Mutations in a minibinder against a Paenibacillus MarR-family regulator

The target was a MarR-family DNA-binding transcriptional regulator from Paenibacillus, or possibly one domain of it.

Target sequence: MSETDKRQACGFASEGDSNQEEKAFGSDAAGRLMHIFSLFRKKKWDQISISGYTSGEIKVLMTLKYKEKSDAEQGFEERSEGGQGLKVSEISNYMRVTSPTITQFINGLEGKGLVERVMDEKDRRAIRVKLTGEGEEIVRQAHEAFKVNFRGLVAHLGEVESDELTRLLTKVYQYMSETEIKLNSSETKKQ

Starting binder sequence: SEEEEEKEEIAFARFFDLMNKIDILRREIKKKKKDNDDDIEFIDFILMLLYLYFIYQYLKSLQ

In silico complex, binder last:
Amino acid sequence: MSETDKRQACGFASEGDSNQEEKAFGSDAAGRLMHIFSLFRKKKWDQISISGYTSGEIKVLMTLKYKEKSDAEQGFEERSEGGQGLKVSEISNYMRVTSPTITQFINGLEGKGLVERVMDEKDRRAIRVKLTGEGEEIVRQAHEAFKVNFRGLVAHLGEVESDELTRLLTKVYQYMSETEIKLNSSETKKQ
Amino acid sequence: SEEEEEKEEIAFARFFDLMNKIDILRREIKKKKKDNDDDIEFIDFILMLLYLYFIYQYLKSLQ
Repeated sequence: MSETDKRQACGFASEGDSNQEEKAFGSDAAGRLMHIFSLFRKKKWDQISISGYTSGEIKVLMTLKYKEKSDAEQGFEERSEGGQGLKVSEISNYMRVTSPTITQFINGLEGKGLVERVMDEKDRRAIRVKLTGEGEEIVRQAHEAFKVNFRGLVAHLGEVESDELTRLLTKVYQYMSETEIKLNSSETKKQ
Repeated sequence: SEEEEEKEEIAFARFFDLMNKIDILRREIKKKKKDNDDDIEFIDFILMLLYLYFIYQYLKSLQ
């Protein structure tokens, strides 16, 4: 079932079309877009990394910083900023990663001085994990690295093209909002 | 300014949460993987569109 390769071999017309199939999906705009999007699938487009740390370690640090900010308390009640930290179970549930694996990340981060274990004030059998000052700095560096990466894109494109890209992405978003793009197309393909 | 930094932190926290959800979804799809890789490729395409949308949202929040 290697239908992926049929991008060039749909039907009998491999010669009849004098062919650009292997050079492009098709010469029309839709074909060119699909080709470009296929290239992005090969990139690690969803990673934030800092040299010297694994992706999992960075995700744990970011979770310790940002989980409660992202939980929707839109008011300024920052319930988490009391430095209480998170239980391993809370990190595990949020990341959908097993507790033993989270503990391995925590052990490594603690050995690097980026997190510390503290006793839960209300349940002394419970251990919470919180960022140290050094851990906060790594989180800041991770966020800054993300910003630098996207600012580098803007510098590469230039201001005019960056504005145009923004405009085009807005049009794509509007199309998706007005049109049902079917995540259920996998059902159709299963036929 | 301090207001700009706080807005940026909130925007990034939203972006981080969305990326976490996308990562979870991607892992679940890989565990369910059947022999039919076409479904996986289509889902990756949809996730890539969501990623582009979220980049746009984040870039817009930076002004």

However plausible they seem, all structures and binding effects described here were computed rather than measured.

(1) Tyr51, in the binder's second helix, lay against target Trp45 and was changed to His. According to the prediction, the mutant held the target no better or worse than its parent, the best design so far and here the starting sequence. His51 kept the Trp45 contact and also reached target Asp46, so a smaller, more polar ring apparently served as well. The mutation was not retained.

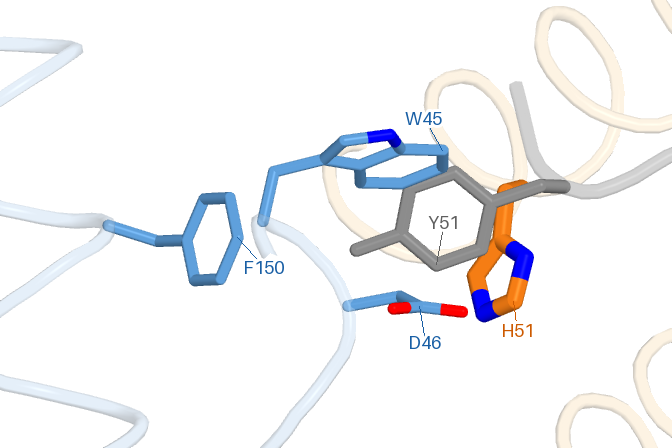
Tyr51 to His near target Trp45, Asp46 and Phe150, with the old side chain in gray, the new one in orange and target residues in blue. The close-ups each come from a single predicted structure, whose polar contacts are dashed; the text counts only contacts that most of the models share.

(2) Tyr53, a second-helix residue resting on target Tyr173, was replaced by Phe. Binding was predicted to be essentially unchanged, and the parent was kept. Phe53 still met Tyr173 and also touched target Leu169, suggesting that the lost hydroxyl had contributed little.

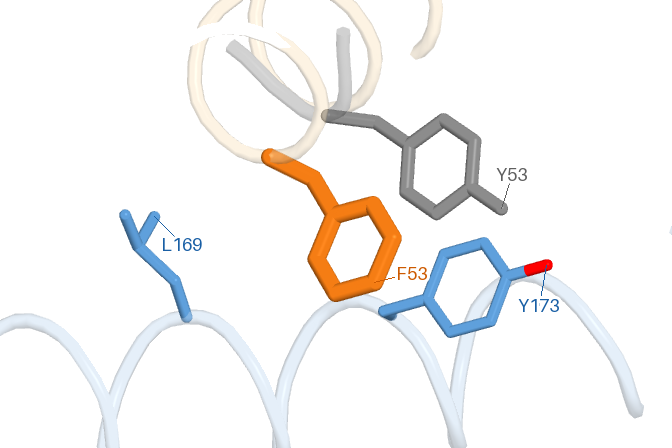
Tyr53 to Phe beside target Leu169 and Tyr173.

(3) The next mutant combined Glu8 to Phe, in the first helix, with Asp38 to Glu, in the second. Glu8 had lain against target His143 and formed a salt bridge with target Lys147, whereas Asp38 only grazed target Met1. Affinity probably sank far below the parent's, and both mutations were discarded. The complex could not be modelled reliably, leaving no new contacts to interpret. Exchanging a charge pair for a bulky nonpolar ring seemed the likelier cause, although neither mutation was tested alone.

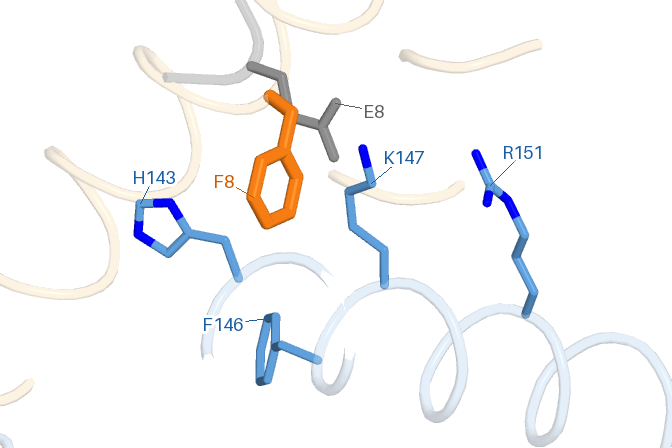
Glu8 to Phe, shown with target His143, Phe146, Lys147 and Arg151.

(4) Leu49 and Leu52, in the second helix, were both changed to Phe. Leu49 had rested on target Phe37, and Leu52 had brushed target Phe37 and Leu169. Binding was expected to be on par with that of the parent, which remained in place. Phe49 now met Leu169, while Phe52 only skimmed target Phe40, Phe150 and Leu169. The larger rings seemed to exchange one set of hydrophobic neighbours for another without fitting more closely.

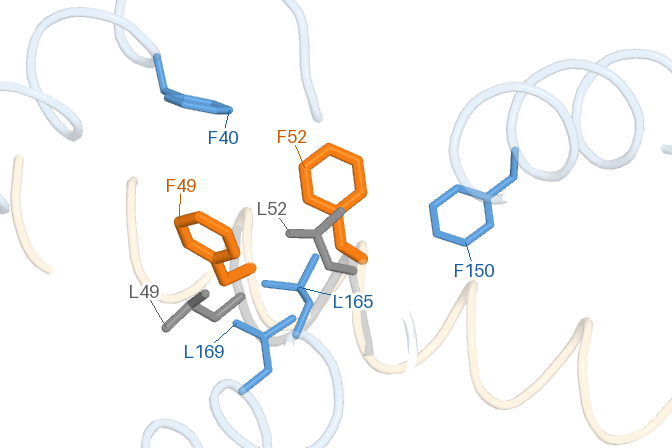
Leu49 to Phe and Leu52 to Phe near target Phe40, Phe150, Leu165 and Leu169, with the old binder superimposed on the new pose.

(5) Met48, which lay in the second helix against target Phe37 and Phe40, became Leu. Engagement with the target was likely preserved, and the mutation was not adopted. Leu48 kept Phe40 but traded Phe37 for target Trp45, while binder Phe42 picked up Phe37. This aromatic surface appeared to accept either a flexible or a branched hydrophobic side chain.

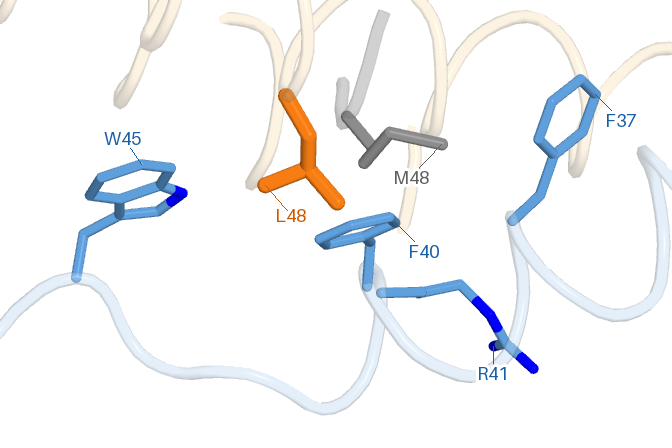
Met48 to Leu among target Phe37, Phe40, Arg41 and Trp45.

(6) Leu52, only loosely in touch with target Phe37 and Leu169, was changed alone to Ile. According to the prediction, this made no real difference to binding, so the parent stood. Ile52 made equally faint contact with target Leu165 and Leu169. As with Phe, the position seemed too lightly engaged for side-chain shape to matter much.

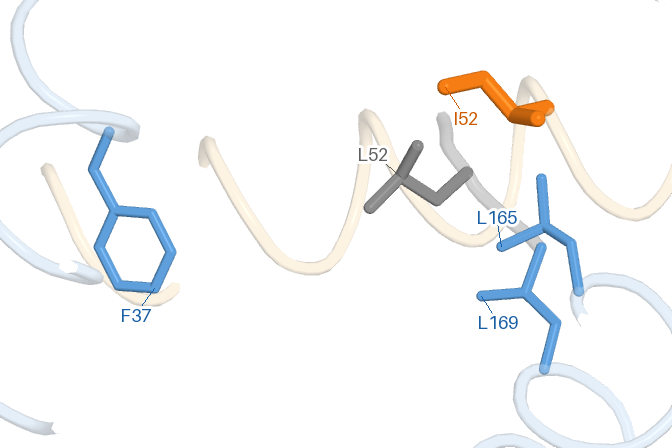
Leu52 to Ile near target Phe37, Leu165 and Leu169.

(7) Asp38 to Phe was paired with Phe45 to Tyr in the second helix. Asp38 had scarcely reached target Met1, while Phe45 sat against target Met34 and Phe37. The pair was predicted to leave binding much as it was and was not carried forward. Phe38 met Met34, and Tyr45 kept the old ring's partners while adding target Ser38 and a hydrogen bond to target Arg41. These additions brought no evident benefit, perhaps because polar groups so placed must give up bonds to water.

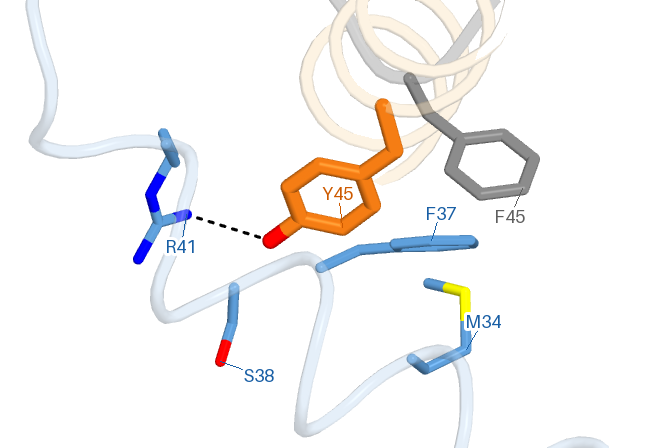
Phe45 to Tyr beside target Met34, Phe37, Ser38 and Arg41.

(8) Glu9, in the first helix, leaned on target Tyr66 and hydrogen-bonded to it; it was shortened to Asp. The mutant's affinity probably rose above the parent's, and it became the new parent. Asp9 gave up that hydrogen bond and lay against target Lys69. Farther along the helix, binder Met19 gained contact with target Ile48 and binder Arg26 with target Trp45, although binder Met48 lost target Phe37. The shorter side chain may have let the helix settle more favorably.

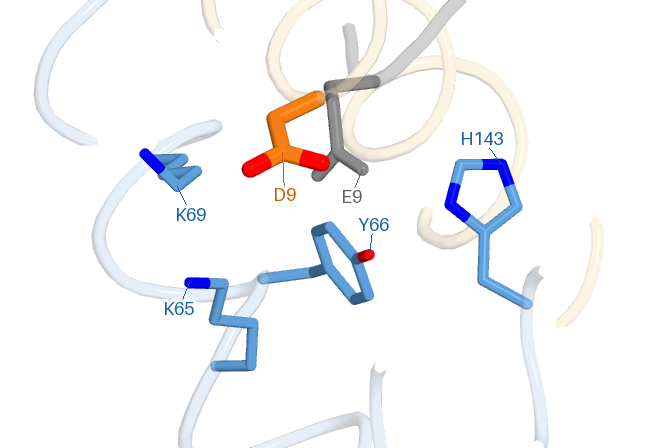
Glu9 to Asp, shown with target Lys65, Tyr66, Lys69 and His143.

(9) Asp9, now beside target Lys69, was changed to Asn, and Leu50, a second-helix neighbour of target Tyr173, to Ile. Binding was expected to match the parent's, so Asp9 and Leu50 stayed. Asn9 remained against Lys69, but Ile50 drew back from Tyr173, and binder Asp38 and Glu41 gained salt bridges to target Lys23. Unless these changes offset one another, short length mattered more than charge at position 9.

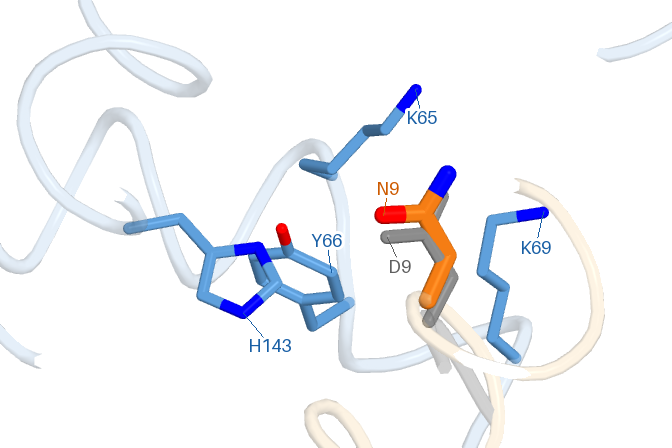
Asp9 to Asn, shown with target Lys65, Tyr66, Lys69 and His143.

(10) Phe12 to Met was combined with Lys32 to Phe. Phe12, in the first helix, had nestled among target Met62, Tyr66, His143 and Phe146, whereas Lys32, in the binder's loop, had no lasting partner on the target. Engagement was likely impaired, and the mutant was dropped. Met12 retained only Tyr66 and His143, binder Ile22 and Arg26 lost target Trp45, and Phe32 stayed clear of the target. The thinner side chain probably filled the aromatic pocket less well, though an effect of the loop mutation could not be excluded.

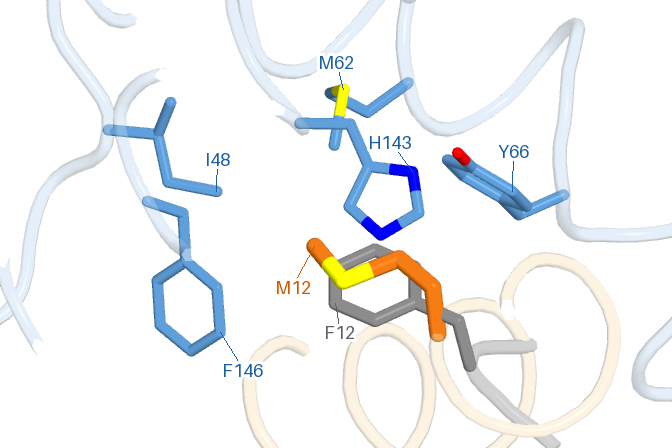
Phe12 to Met among target Ile48, Met62, Tyr66, His143 and Phe146.

(11) Ile29, late in the first helix and without a persistent target contact, was replaced by Asn. According to the prediction, the binder held the target about as well as before, and the parent was kept. Asn29 likewise found no partner, which probably explained why the change in polarity was tolerated.

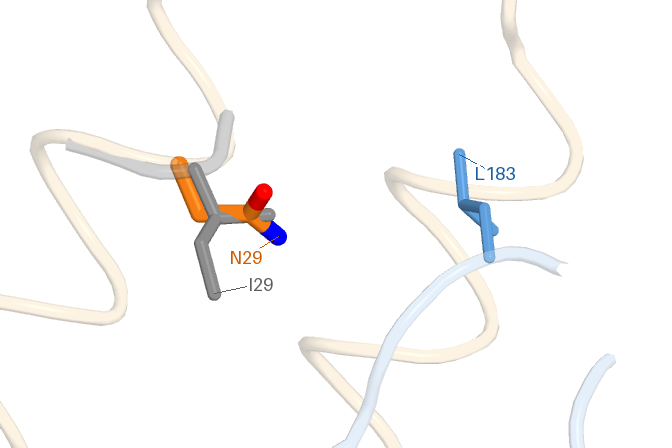
Ile29 to Asn, shown with target Leu183.

(12) In the second helix, Glu41 was changed to Asn and Leu49 to Ala. Binder Glu41 had formed a salt bridge with target Arg41, and Leu49 in this parent touched target Val172. The pair was predicted to give a better binder, and both mutations were carried forward. Asn41 hydrogen-bonded to Arg41 and lay against target Phe37 and Ser38, while Ala49 just grazed target Leu169. Binder Ile40 and Asp44 also closed in on Arg41. The smaller residues may have allowed a snugger fit around that arginine, but their separate contributions were unresolved.

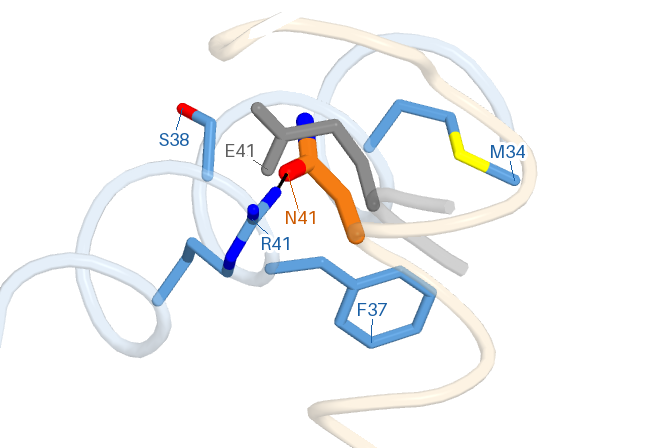
Binder Glu41 to Asn beside target Met34, Phe37, Ser38 and Arg41.

(13) Glu6, a first-helix residue salt-bridged to target Lys69, became Arg, and Tyr51, then against target Trp45 and Asp46, became Phe. Affinity probably fell below the parent's, and neither mutation was kept. Arg6 made no sustained contact with the target, and Phe51 only brushed target Trp45, Gln47 and Phe150. Reversing the charge beside a lysine was a plausible cause. So was removing the polar group at position 51, since the tolerated His had retained one.

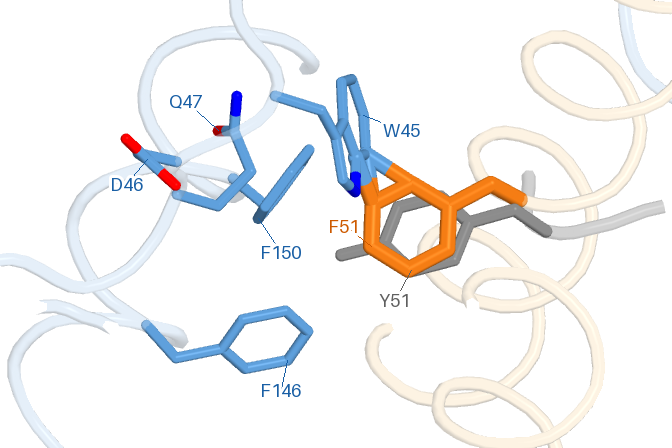
Tyr51 to Phe near target Trp45, Asp46, Gln47, Phe146 and Phe150.

(14) Ile10, which lay in the first helix against target Lys69 and Glu73, was changed to Arg. Binding was expected to be comparable to the parent's, and Ile10 was retained. Despite its complementary charge, Arg10 hardly reached Glu73 and formed no salt bridge. Any attraction may have been offset by the lost contact with Lys69.

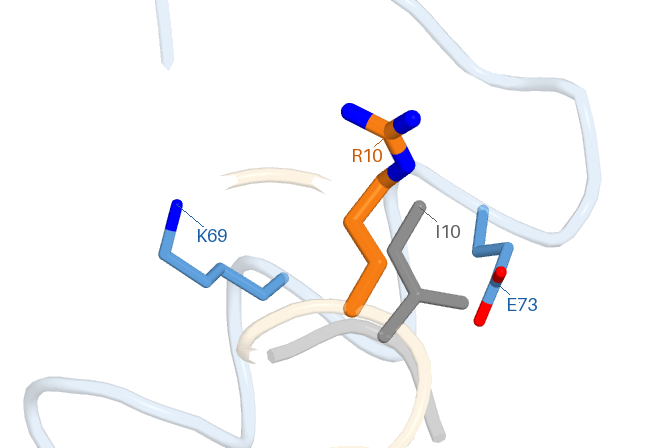
Ile10 to Arg beside target Lys69 and Glu73.

(15) Ile10, again starting against target Lys69 and Glu73, was changed to Ser, together with Asp17 to Glu in the same helix. Asp17 had hydrogen-bonded to target Tyr94. The mutant's engagement was likely weakened, so it was set aside. Ser10 hydrogen-bonded to Glu73 but left Lys69, and Glu17 kept the Tyr94 bond while also resting against that residue. Binder Met19 lost target Ile48. These contacts did not clearly explain the decline, although serine covers less surface and favors helices less than the tolerated arginine.

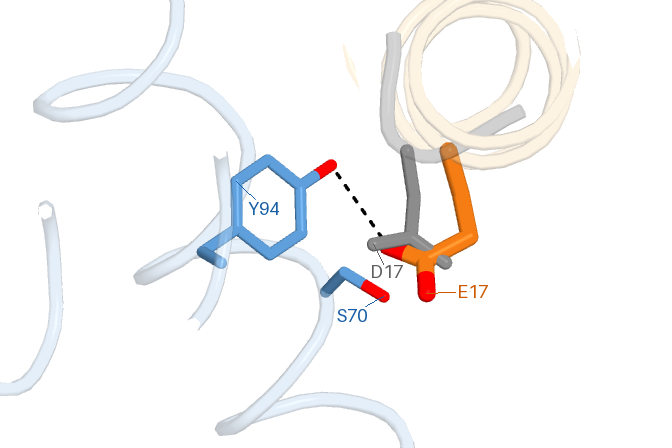
Asp17 to Glu near target Ser70 and Tyr94.

(16) Ile22 to Lys, in the first helix, was combined with Phe42 to Tyr, in the second. Ile22 had rested on target Trp45, and Phe42 on target Phe37. According to the prediction, the mutant was far worse at holding the target, and it was rejected. The binder shifted position, with Lys22 meeting target Arg41 and forming a salt bridge to target Asp46, while Tyr42 lost regular contact altogether. The new charge pair apparently could not replace the hydrophobic contacts, though either mutation might have driven the shift.

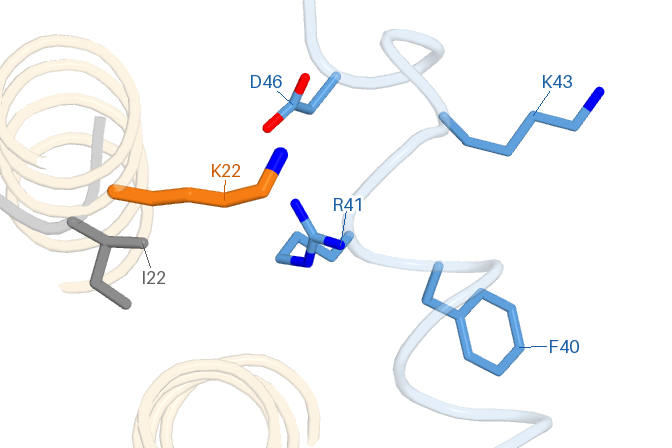
Ile22 to Lys near target Phe40, Arg41, Lys43 and Asp46, with the old binder superimposed on the new pose.

(17) Asp35, a loop residue with no stable target contact, was changed to Leu, and Leu59, which lay late in the second helix against target Lys147 and Phe150, to Met. The pair was predicted to improve on the parent, and both were kept. Met59 preserved those contacts and extended to target Arg151. Leu35 remained away from the target, but nearby binder Asp37 gained a salt bridge to target Arg41. Either the longer reach of methionine or an adjustment of the loop could have been responsible.

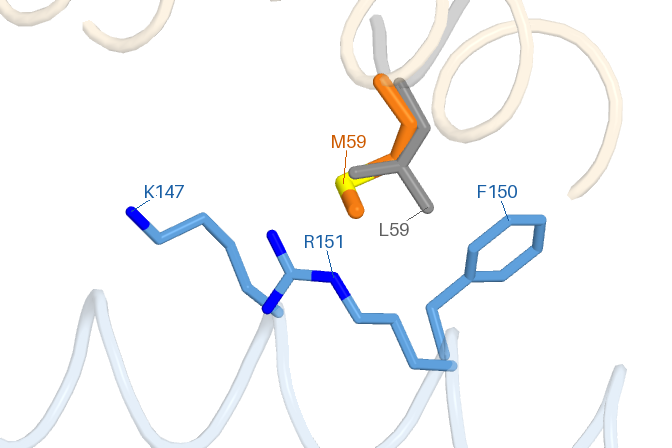
Leu59 to Met beside target Lys147, Phe150 and Arg151.

The best design overall carried Glu9 to Asp, Asp35 to Leu, Glu41 to Asn, Leu49 to Ala and Leu59 to Met. Its interface was modelled with confidence, and it was predicted to bind far better than the starting design.

Final binder sequence: SEEEEEKEDIAFARFFDLMNKIDILRREIKKKKKLNDDDINFIDFILMALYLYFIYQYMKSLQ

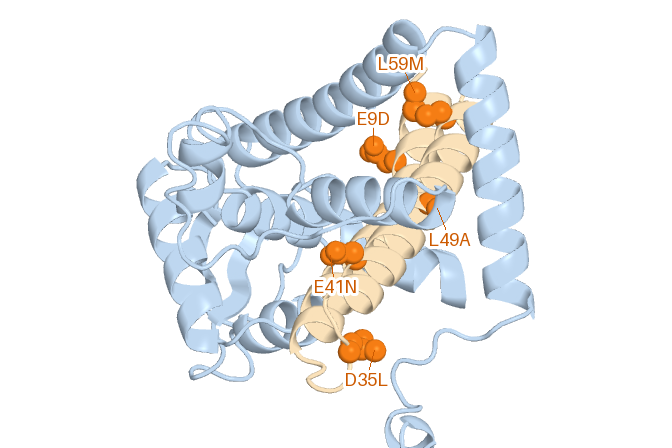
The whole final complex, with the target in pale blue, the binder in pale orange and side chains that differ from the start as orange spheres.

The predictions favored a hydrophobic interface bordered by well-placed polar groups. On the binder's first helix, Phe12 and Phe16 covered the target surface around Met62 and Tyr66, and Ile22 met target Trp45. On the second, Phe42, Phe45 and Met48 lay along target Phe37, Phe40 and Trp45, while Ile55 and Met59 covered target Phe150. Of these, Phe16 and Ile55 were never varied, so their importance rested on the modelled structure alone.

At the borders, the predictions favored acids at binder positions 6 and 8, facing target Lys69 and Lys147, and a short side chain at position 9, where Asp ultimately paired with target Lys65 and Lys69. They also favored Asn41 against target Arg41 in combination with a small Ala49, and Met59 in combination with Leu35. Extra bulk at binder positions 49 and 52 brought no predicted gain, and a new hydrogen bond or salt bridge was no guarantee of one. The changes to avoid, each inferred from a double mutant, were removing the acids at binder positions 6 and 8, losing the ring at 12 or the polar group at 51, pairing Ser10 with Glu17, and adding polarity at 22 and 42.